# A nanobody against a bacterial peptidyl-prolyl isomerase

The target is a bacterial peptidyl-prolyl cis-trans isomerase, an enzyme that speeds rotation about the peptide bond preceding proline. The site is a largely aromatic pocket bordered by loops and charged side chains.

Target sequence, possibly one domain of the protein: MSAKADGERFLAENAKQEGVQVTPSGLQYTVIQEGNGPKPSASDVVEVHYHGTFINNKTFDSSYNRGQPASFPLNDVIPGWTEGLQLMSVGSIYKFFIPPHLAYGERGVPGAIPPDSVLIFEVELLAIK

Starting nanobody (VHH): QVQLQESGGGLVQAGGSLRLSCAASGSGSGVFLAGWYRQAPGKQRELVAAIVFGGSINYANSVKGRFTISRDNAANTVYLQMNSLKPEDTAVYYCNVTLDVILRRERDYWGQGTQVTVSS

Here is the predicted structure of the unmutated complex.
Amino acid sequence: MSAKADGERFLAENAKQEGVQVTPSGLQYTVIQEGNGPKPSASDVVEVHYHGTFINNKTFDSSYNRGQPASFPLNDVIPGWTEGLQLMSVGSIYKFFIPPHLAYGERGVPGAIPPDSVLIFEVELLAIK
Amino acid sequence: QVQLQESGGGLVQAGGSLRLSCAASGSGSGVFLAGWYRQAPGKQRELVAAIVFGGSINYANSVKGRFTISRDNAANTVYLQMNSLKPEDTAVYYCNVTLDVILRRERDYWGQGTQVTVSS
């Protein structure tokens, strides 16, 4: 079984689930909690907590495990984050299901993320810096 | 600029042990992924072990149970404990550090390499 085929099947089934939105790029997401603050733009730096897993729920990265929030310029992150976080108001928690073409593609990240991986992120948007 | 200082290589008899160290300096946002690769003469560089901060540890099948990767976040240092060494482990070992995997650009840094030679 290839990771590419497993990921495509996962996204096809996930798109049918209640509450899942699919954008024109193929990004999928659900809203866990909606905040009431401003939304960031692509030129902003965001402060987040996040938890990243593969489709088998194995964790590949988490700011919670590091014990502190992380900050990222939205114009210099993977495309799924650039698009996704602009949908969020400060105070929101979203769950993103990111196809490989909006993440690490066929290359992956050697030693950490296999080629053609779908990545699942639960993201809490804490602030716009 | 991230700079990597590798140490711990050398000559050892089969069955022996070595501990490699890789100290990183200049990494402002912290190290997401650290790992060890090796390259034997006439072969391609291969992953030996990798450790994701806050996540998983991965080993090449040929070293599982013999090698252990670990990190000391306070010292910004990654270690490779190599036990039960075999002549097949003879190679130049390279430290590799990747910053912030969420970032779009690769932030990939390599050490100069340290020779490990295992005599039979």

Numbering runs sequentially along each chain. All structures, and all judgments of whether a mutation helps, hurts or preserves binding, are computed rather than measured.

In the starting model, binder I102 in CDR3 sits among target Y50, F72, V77, W81 and F121, with a backbone hydrogen bond to target I78. In CDR1, binder F32 touches target D61 and A112, while CDR2 reaches target N65, R66, G111 and A112. Each mutant is made from, and compared with, the best design so far.

## The CDR3 tip and CDR2

G55->W/D100->F/I102->R: predicted binding deteriorates. Binder G55 in CDR2 has no steady contact, and D100 in CDR3 only grazes target F72. The mutant cannot be placed with confidence. Arginine's charge plausibly suits the nonpolar pocket poorly, though the other mutations may contribute.

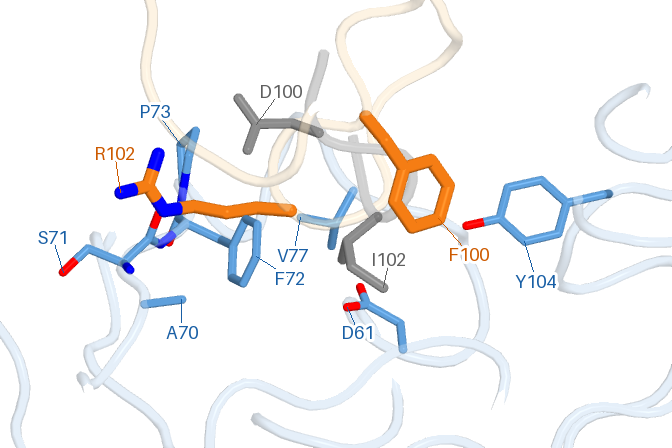
I102->R/D100->F laid onto the earlier design's pose near target F72, V77 and Y104, with old side chains gray, new ones orange and target residues blue. Dashes in these pictures mark polar contacts in a single prediction; some don't hold up in repeat predictions, and the text doesn't count them.

F53->R/I57->T/L103->R is probably a better binder, according to the prediction, and is carried forward. In CDR2, F53 rests against target R66; R53 keeps that contact despite the like charge and adds a salt bridge to target D61. Binder position 103 trades packing on target F72 for contact with P73 and a hydrogen bond to the S71 backbone. Binder position 57 makes no steady contact either way, and binder R107 loses its salt bridge to target D76. The new polar pairings may explain the gain, but no mutation is isolated.

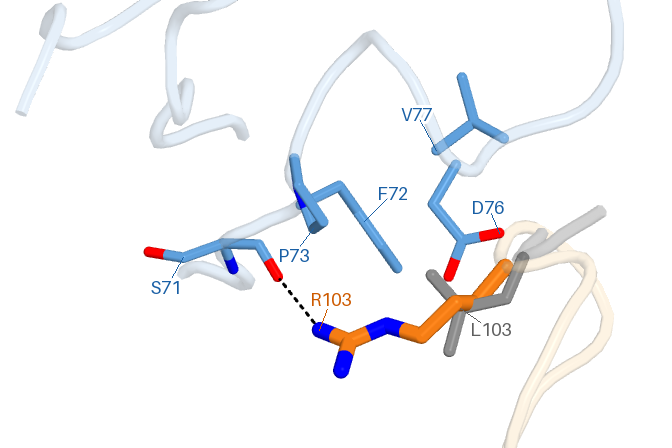
L103->R beside target S71, F72, P73 and D76.

The short version for A50->E/I102->Y/R104->V: much worse binding is predicted. Beforehand, binder A50 in CDR2 touches target G111, and binder R104 in CDR3 hydrogen-bonds to the backbone of target D76 and V77. No reliable pose emerges afterward. Tyrosine may be too bulky for the pocket, and glutamate may fit badly where alanine lies close to the target.

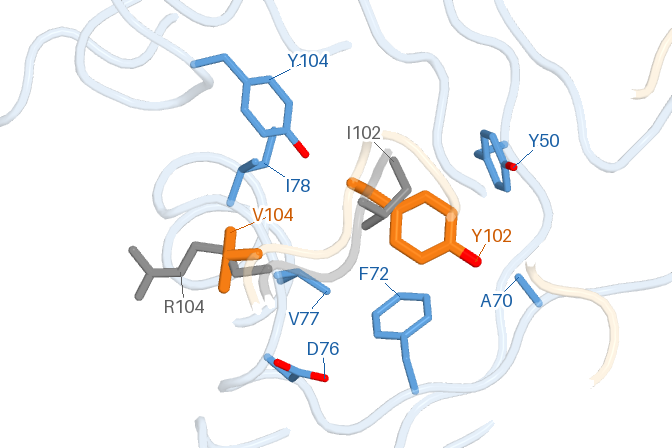
I102->Y/R104->V with target Y50, F72, D76 and V77.

Introduced into the best design so far, I102->E produces a large loss in predicted binding. This mutation alone leaves the binding pose uncertain. The likely reason is that a carboxylate gives up water at great cost, which the pocket's nonpolar lining cannot repay.

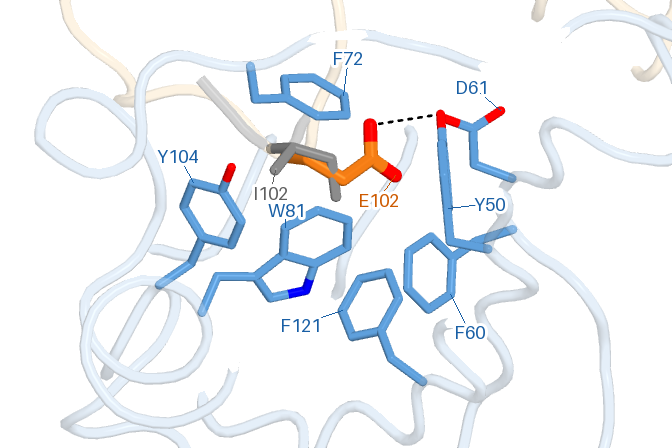
I102->E with target Y50, F72, W81 and F121.

By the model's reckoning, D100->T/I102->V/R103->L is a weaker binder than the best design so far. In that design, binder D100 lies against target F72 and R103 hydrogen-bonds to target S71; the mutant has no dependable pose. Valine may underfill the pocket and leucine cannot make a side-chain hydrogen bond, but these effects are not separated.

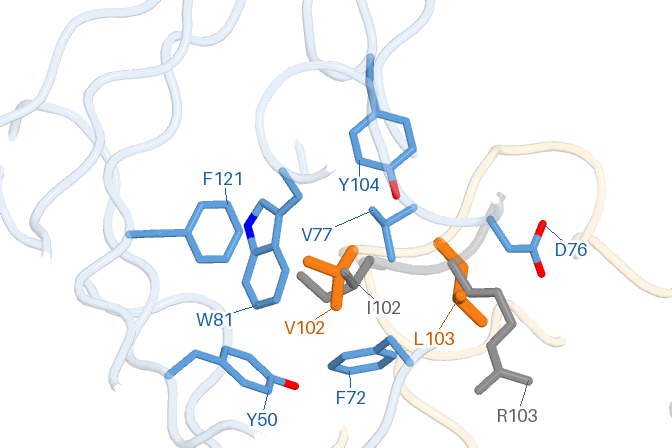
I102->V/R103->L with target F72, D76, V77 and W81.

I102->D/R104->N/R105->N: modelled binding deteriorates sharply. Binder R104 runs along target D76 and V77, while its CDR3 neighbour R105 only brushes D76. The mutant's placement is unresolved. As with glutamate, an acid in the pocket is a plausible cause, although the asparagines may share the blame.

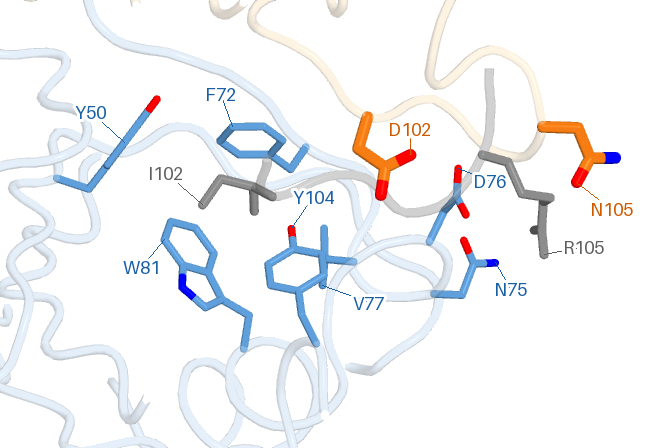
I102->D/R105->N laid onto the earlier design's pose near target F72, D76 and W81.

## CDR1 and CDR2 beside the pocket

A34->M is probably a much better binder, going by the prediction, and is carried forward. Neither side chain at this CDR1 position steadily touches the target. Elsewhere, binder V101 gains packing on target D61 and loses it on Y104, and binder R103 gains a salt bridge to target D76. Direct contacts do not explain the result; methionine may act by adjusting how the nanobody's loops sit.

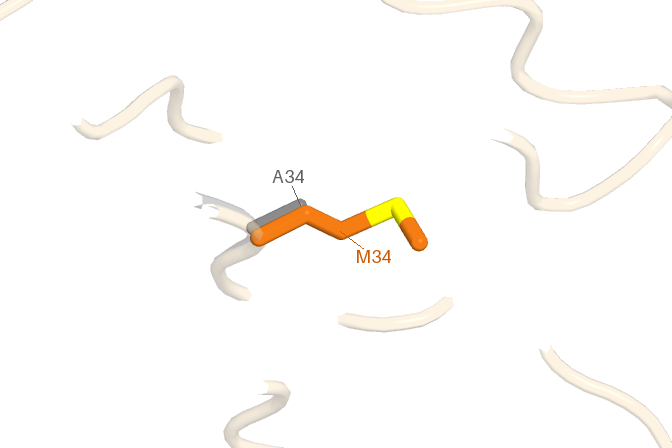
A34->M, with no target residue close enough to draw.

The short version for L33->V: expect much worse binding. In CDR1, L33 lies against target G111 and A112, whereas valine only skims V109, P110 and A112. Binder N58 also loses its packing on target G111, though binder R107 picks up target Y104. Valine is shorter and branches nearer the backbone, so it probably cannot reach this loop as leucine does.

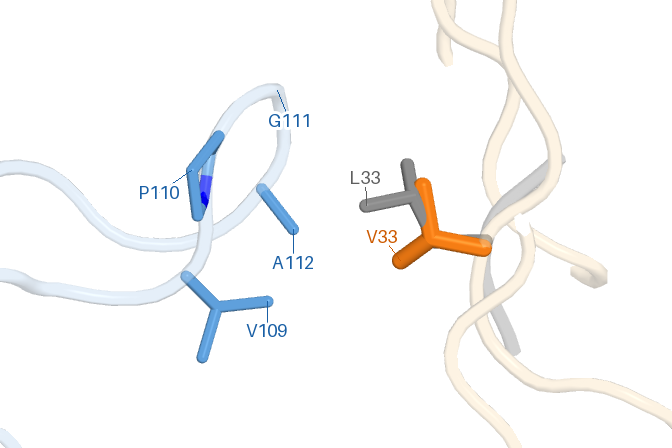
L33->V beside target V109, P110, G111 and A112.

Introduced into the best design so far, G54->V produces a gain in predicted binding and is kept. Glycine at this CDR2 position has no steady contact in the preceding design, while valine meets target T59, F60 and D61. A small nonpolar side chain appears to cover surface that glycine leaves unused.

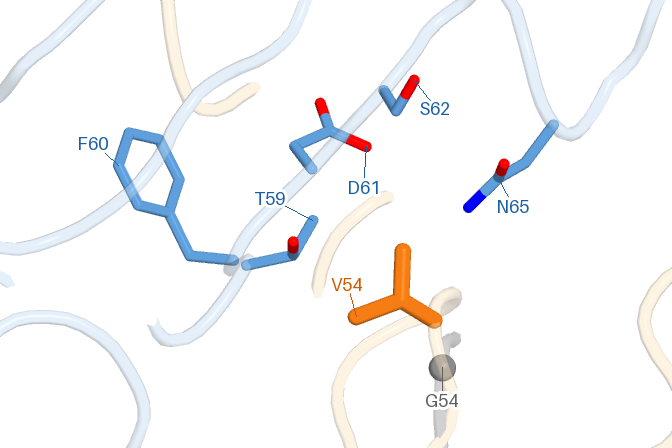
G54->V beside target T59, F60 and D61.

## The pocket and its rim

By the model's reckoning, F32->D/D100->N/R105->L is a far weaker binder than the best design so far. Binder F32 packs against target D61 and A112; aspartate instead forms a salt bridge with R66 while placing negative charge beside D61. Binder R53 loses both its salt bridge to D61 and a hydrogen bond it has by now formed with target Y50. Binder N100 still touches target F72, and L105 engages target D76 more closely than arginine does. Disruption around D61 is thus a reasonable, unproven explanation.

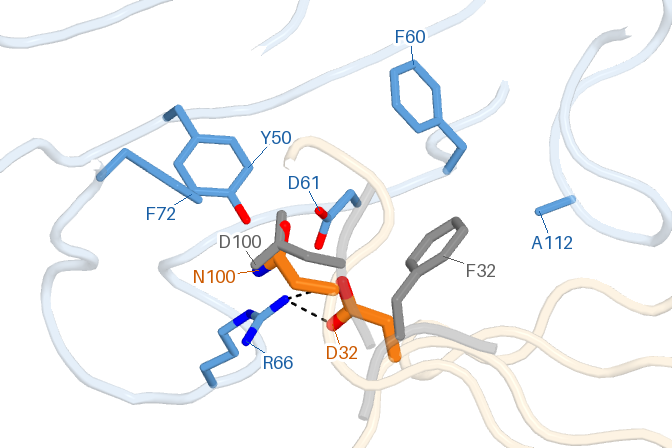
F32->D/D100->N with target D61, R66, F72 and A112.

R104->G: predicted binding holds about steady, and the mutation is not kept. Binder R104 has a backbone hydrogen bond to target D76 and rests on V77 and I78, all of which glycine touches only lightly. These contacts apparently add little net benefit.

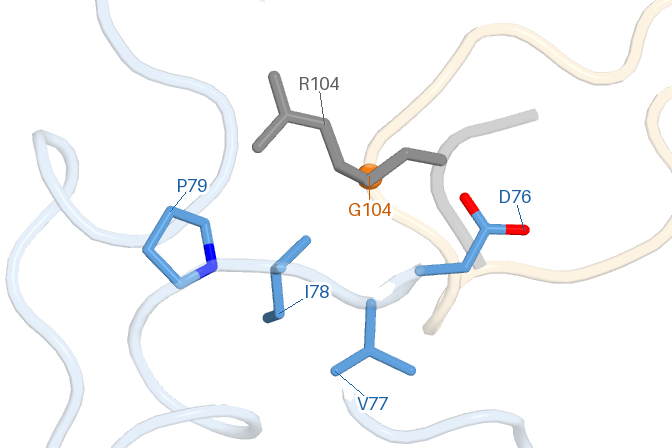
R104->G beside target D76, V77 and I78.

N58->S/V101->P/R103->L is probably a neutral change, as computed, and is not adopted. In CDR2, S58 replaces packing on target G111 with a hydrogen bond to its backbone. In CDR3, P101 retains contact with target D61 and the backbone hydrogen bond to Y104, but loses F60 and I113. Binder L103 keeps target F72 while giving up P73 and the D76 salt bridge, and the binder I102 backbone gains a hydrogen bond to target Y104. Gains and losses may cancel.

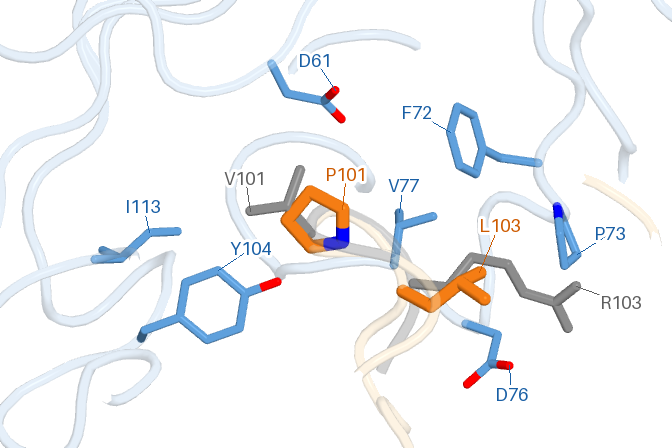
V101->P/R103->L with target D61, F72, D76 and Y104.

The short version for F32->I/L33->M/R53->L: the prediction is much worse binding. The original CDR1 pair covers target D61, G111 and A112, and binder R53 bonds to target Y50 and D61. The mutant yields no trustworthy pose. Leucine cannot make arginine's polar bonds, and the reshaped CDR1 side chains may fit less well.

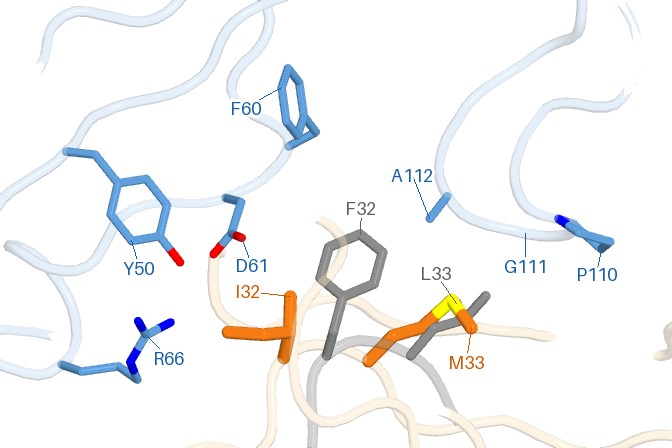
F32->I/L33->M with target D61, G111 and A112.

Introduced into the best design so far, D100->S/I102->M/R105->L produces a loss in modelled binding. Binder M102 keeps the aromatic pocket contacts and the backbone bond to target I78, but misses V77. Binder S100 loosens from target F72, L105 meets target Y104 and R107, and binder R53 loses its bond to target Y50. The pocket seems to admit methionine, though isoleucine's branched shape may fit better.

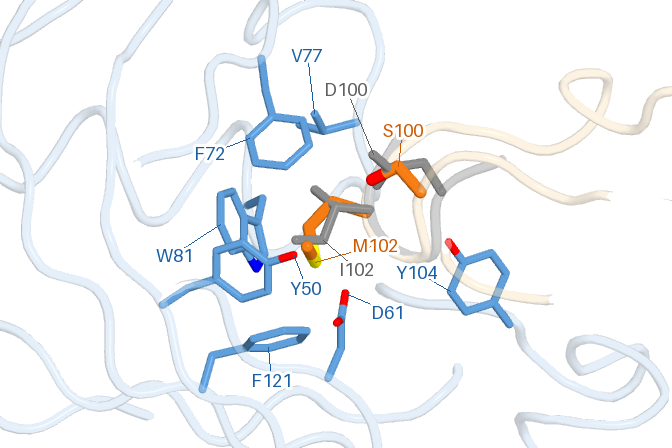
D100->S/I102->M with target Y50, F72, V77 and W81.

By the model's reckoning, F32->Y/A50->V/R104->H binds far more weakly than the best design so far. Binder Y32 keeps target D61, adds packing and a hydrogen bond at F60, and leaves A112. Binder V50 still touches target G111, and H104 holds target D76 and V77 but not I78. Binder R53 again loses target Y50. The tyrosine hydroxyl may draw the ring out of position, but its effect is not isolated.

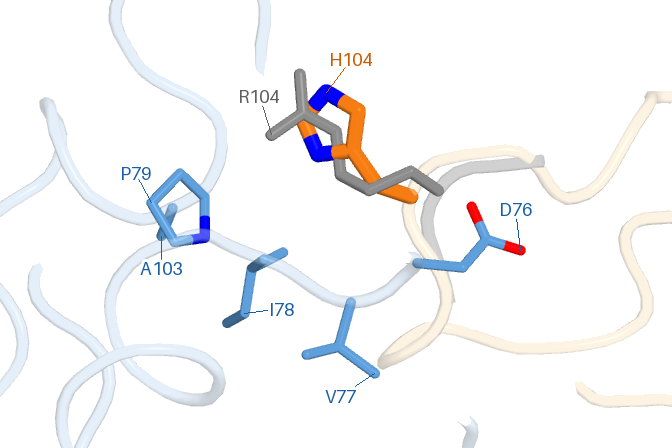
R104->H beside target D76, V77 and I78.

F32->L: computed binding deteriorates greatly. Leucine keeps target D61 but loses A112. Binder L33 and V52 lose target A112 too, and binder A50 loses target G111. New contacts from binder S29 to target Q68, and from binder G30 and L99 to target R66, do not compensate. The phenyl ring probably helps seat both CDR1 and CDR2 against the target loop.

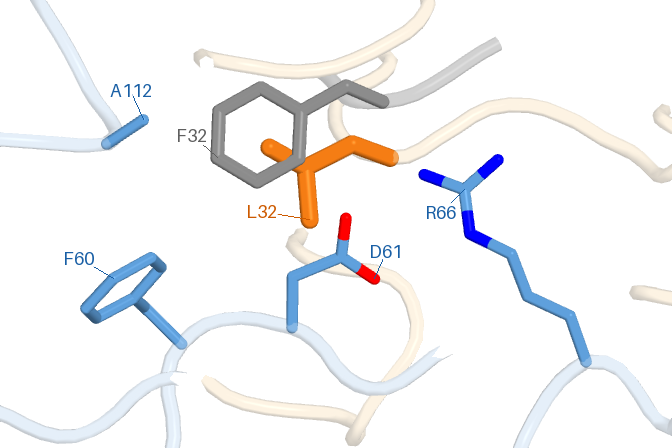
F32->L with target F60, D61, R66 and A112.

## The whole interface

The best design overall carries A34->M/F53->R/G54->V/I57->T/L103->R. It is predicted to bind far better than the start, with a confidently modelled interface.

Final sequence: QVQLQESGGGLVQAGGSLRLSCAASGSGSGVFLMGWYRQAPGKQRELVAAIVRVGSTNYANSVKGRFTISRDNAANTVYLQMNSLKPEDTAVYYCNVTLDVIRRRERDYWGQGTQVTVSS

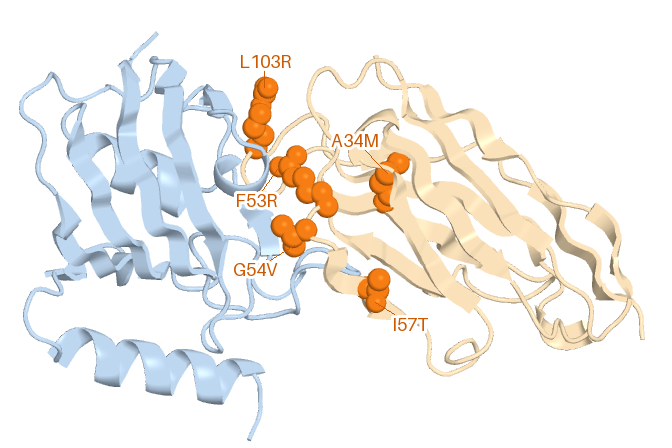
The final complex, with the target pale blue, the binder pale orange and side chains that differ from the start as orange spheres.

The predictions favor isoleucine at binder position 102 in the aromatic pocket, with F32 and L33 against the target's G111–A112 loop. Every mutant altering one of these fares worse, and I102->E, F32->L and L33->V each do so alone.

Around that core, they favor a small nonpolar side chain, valine, at binder position 54 and methionine at 34, whose benefit seems indirect. Binder R53 pairs well with target D61 and Y50, although it is never tested alone. Binder positions 58, 101, 103 and 104 tolerate some substitutions. The predictions argue against charge in the pocket, an acid beside target D61, and losing the phenyl ring at binder position 32 or the reach of leucine at 33.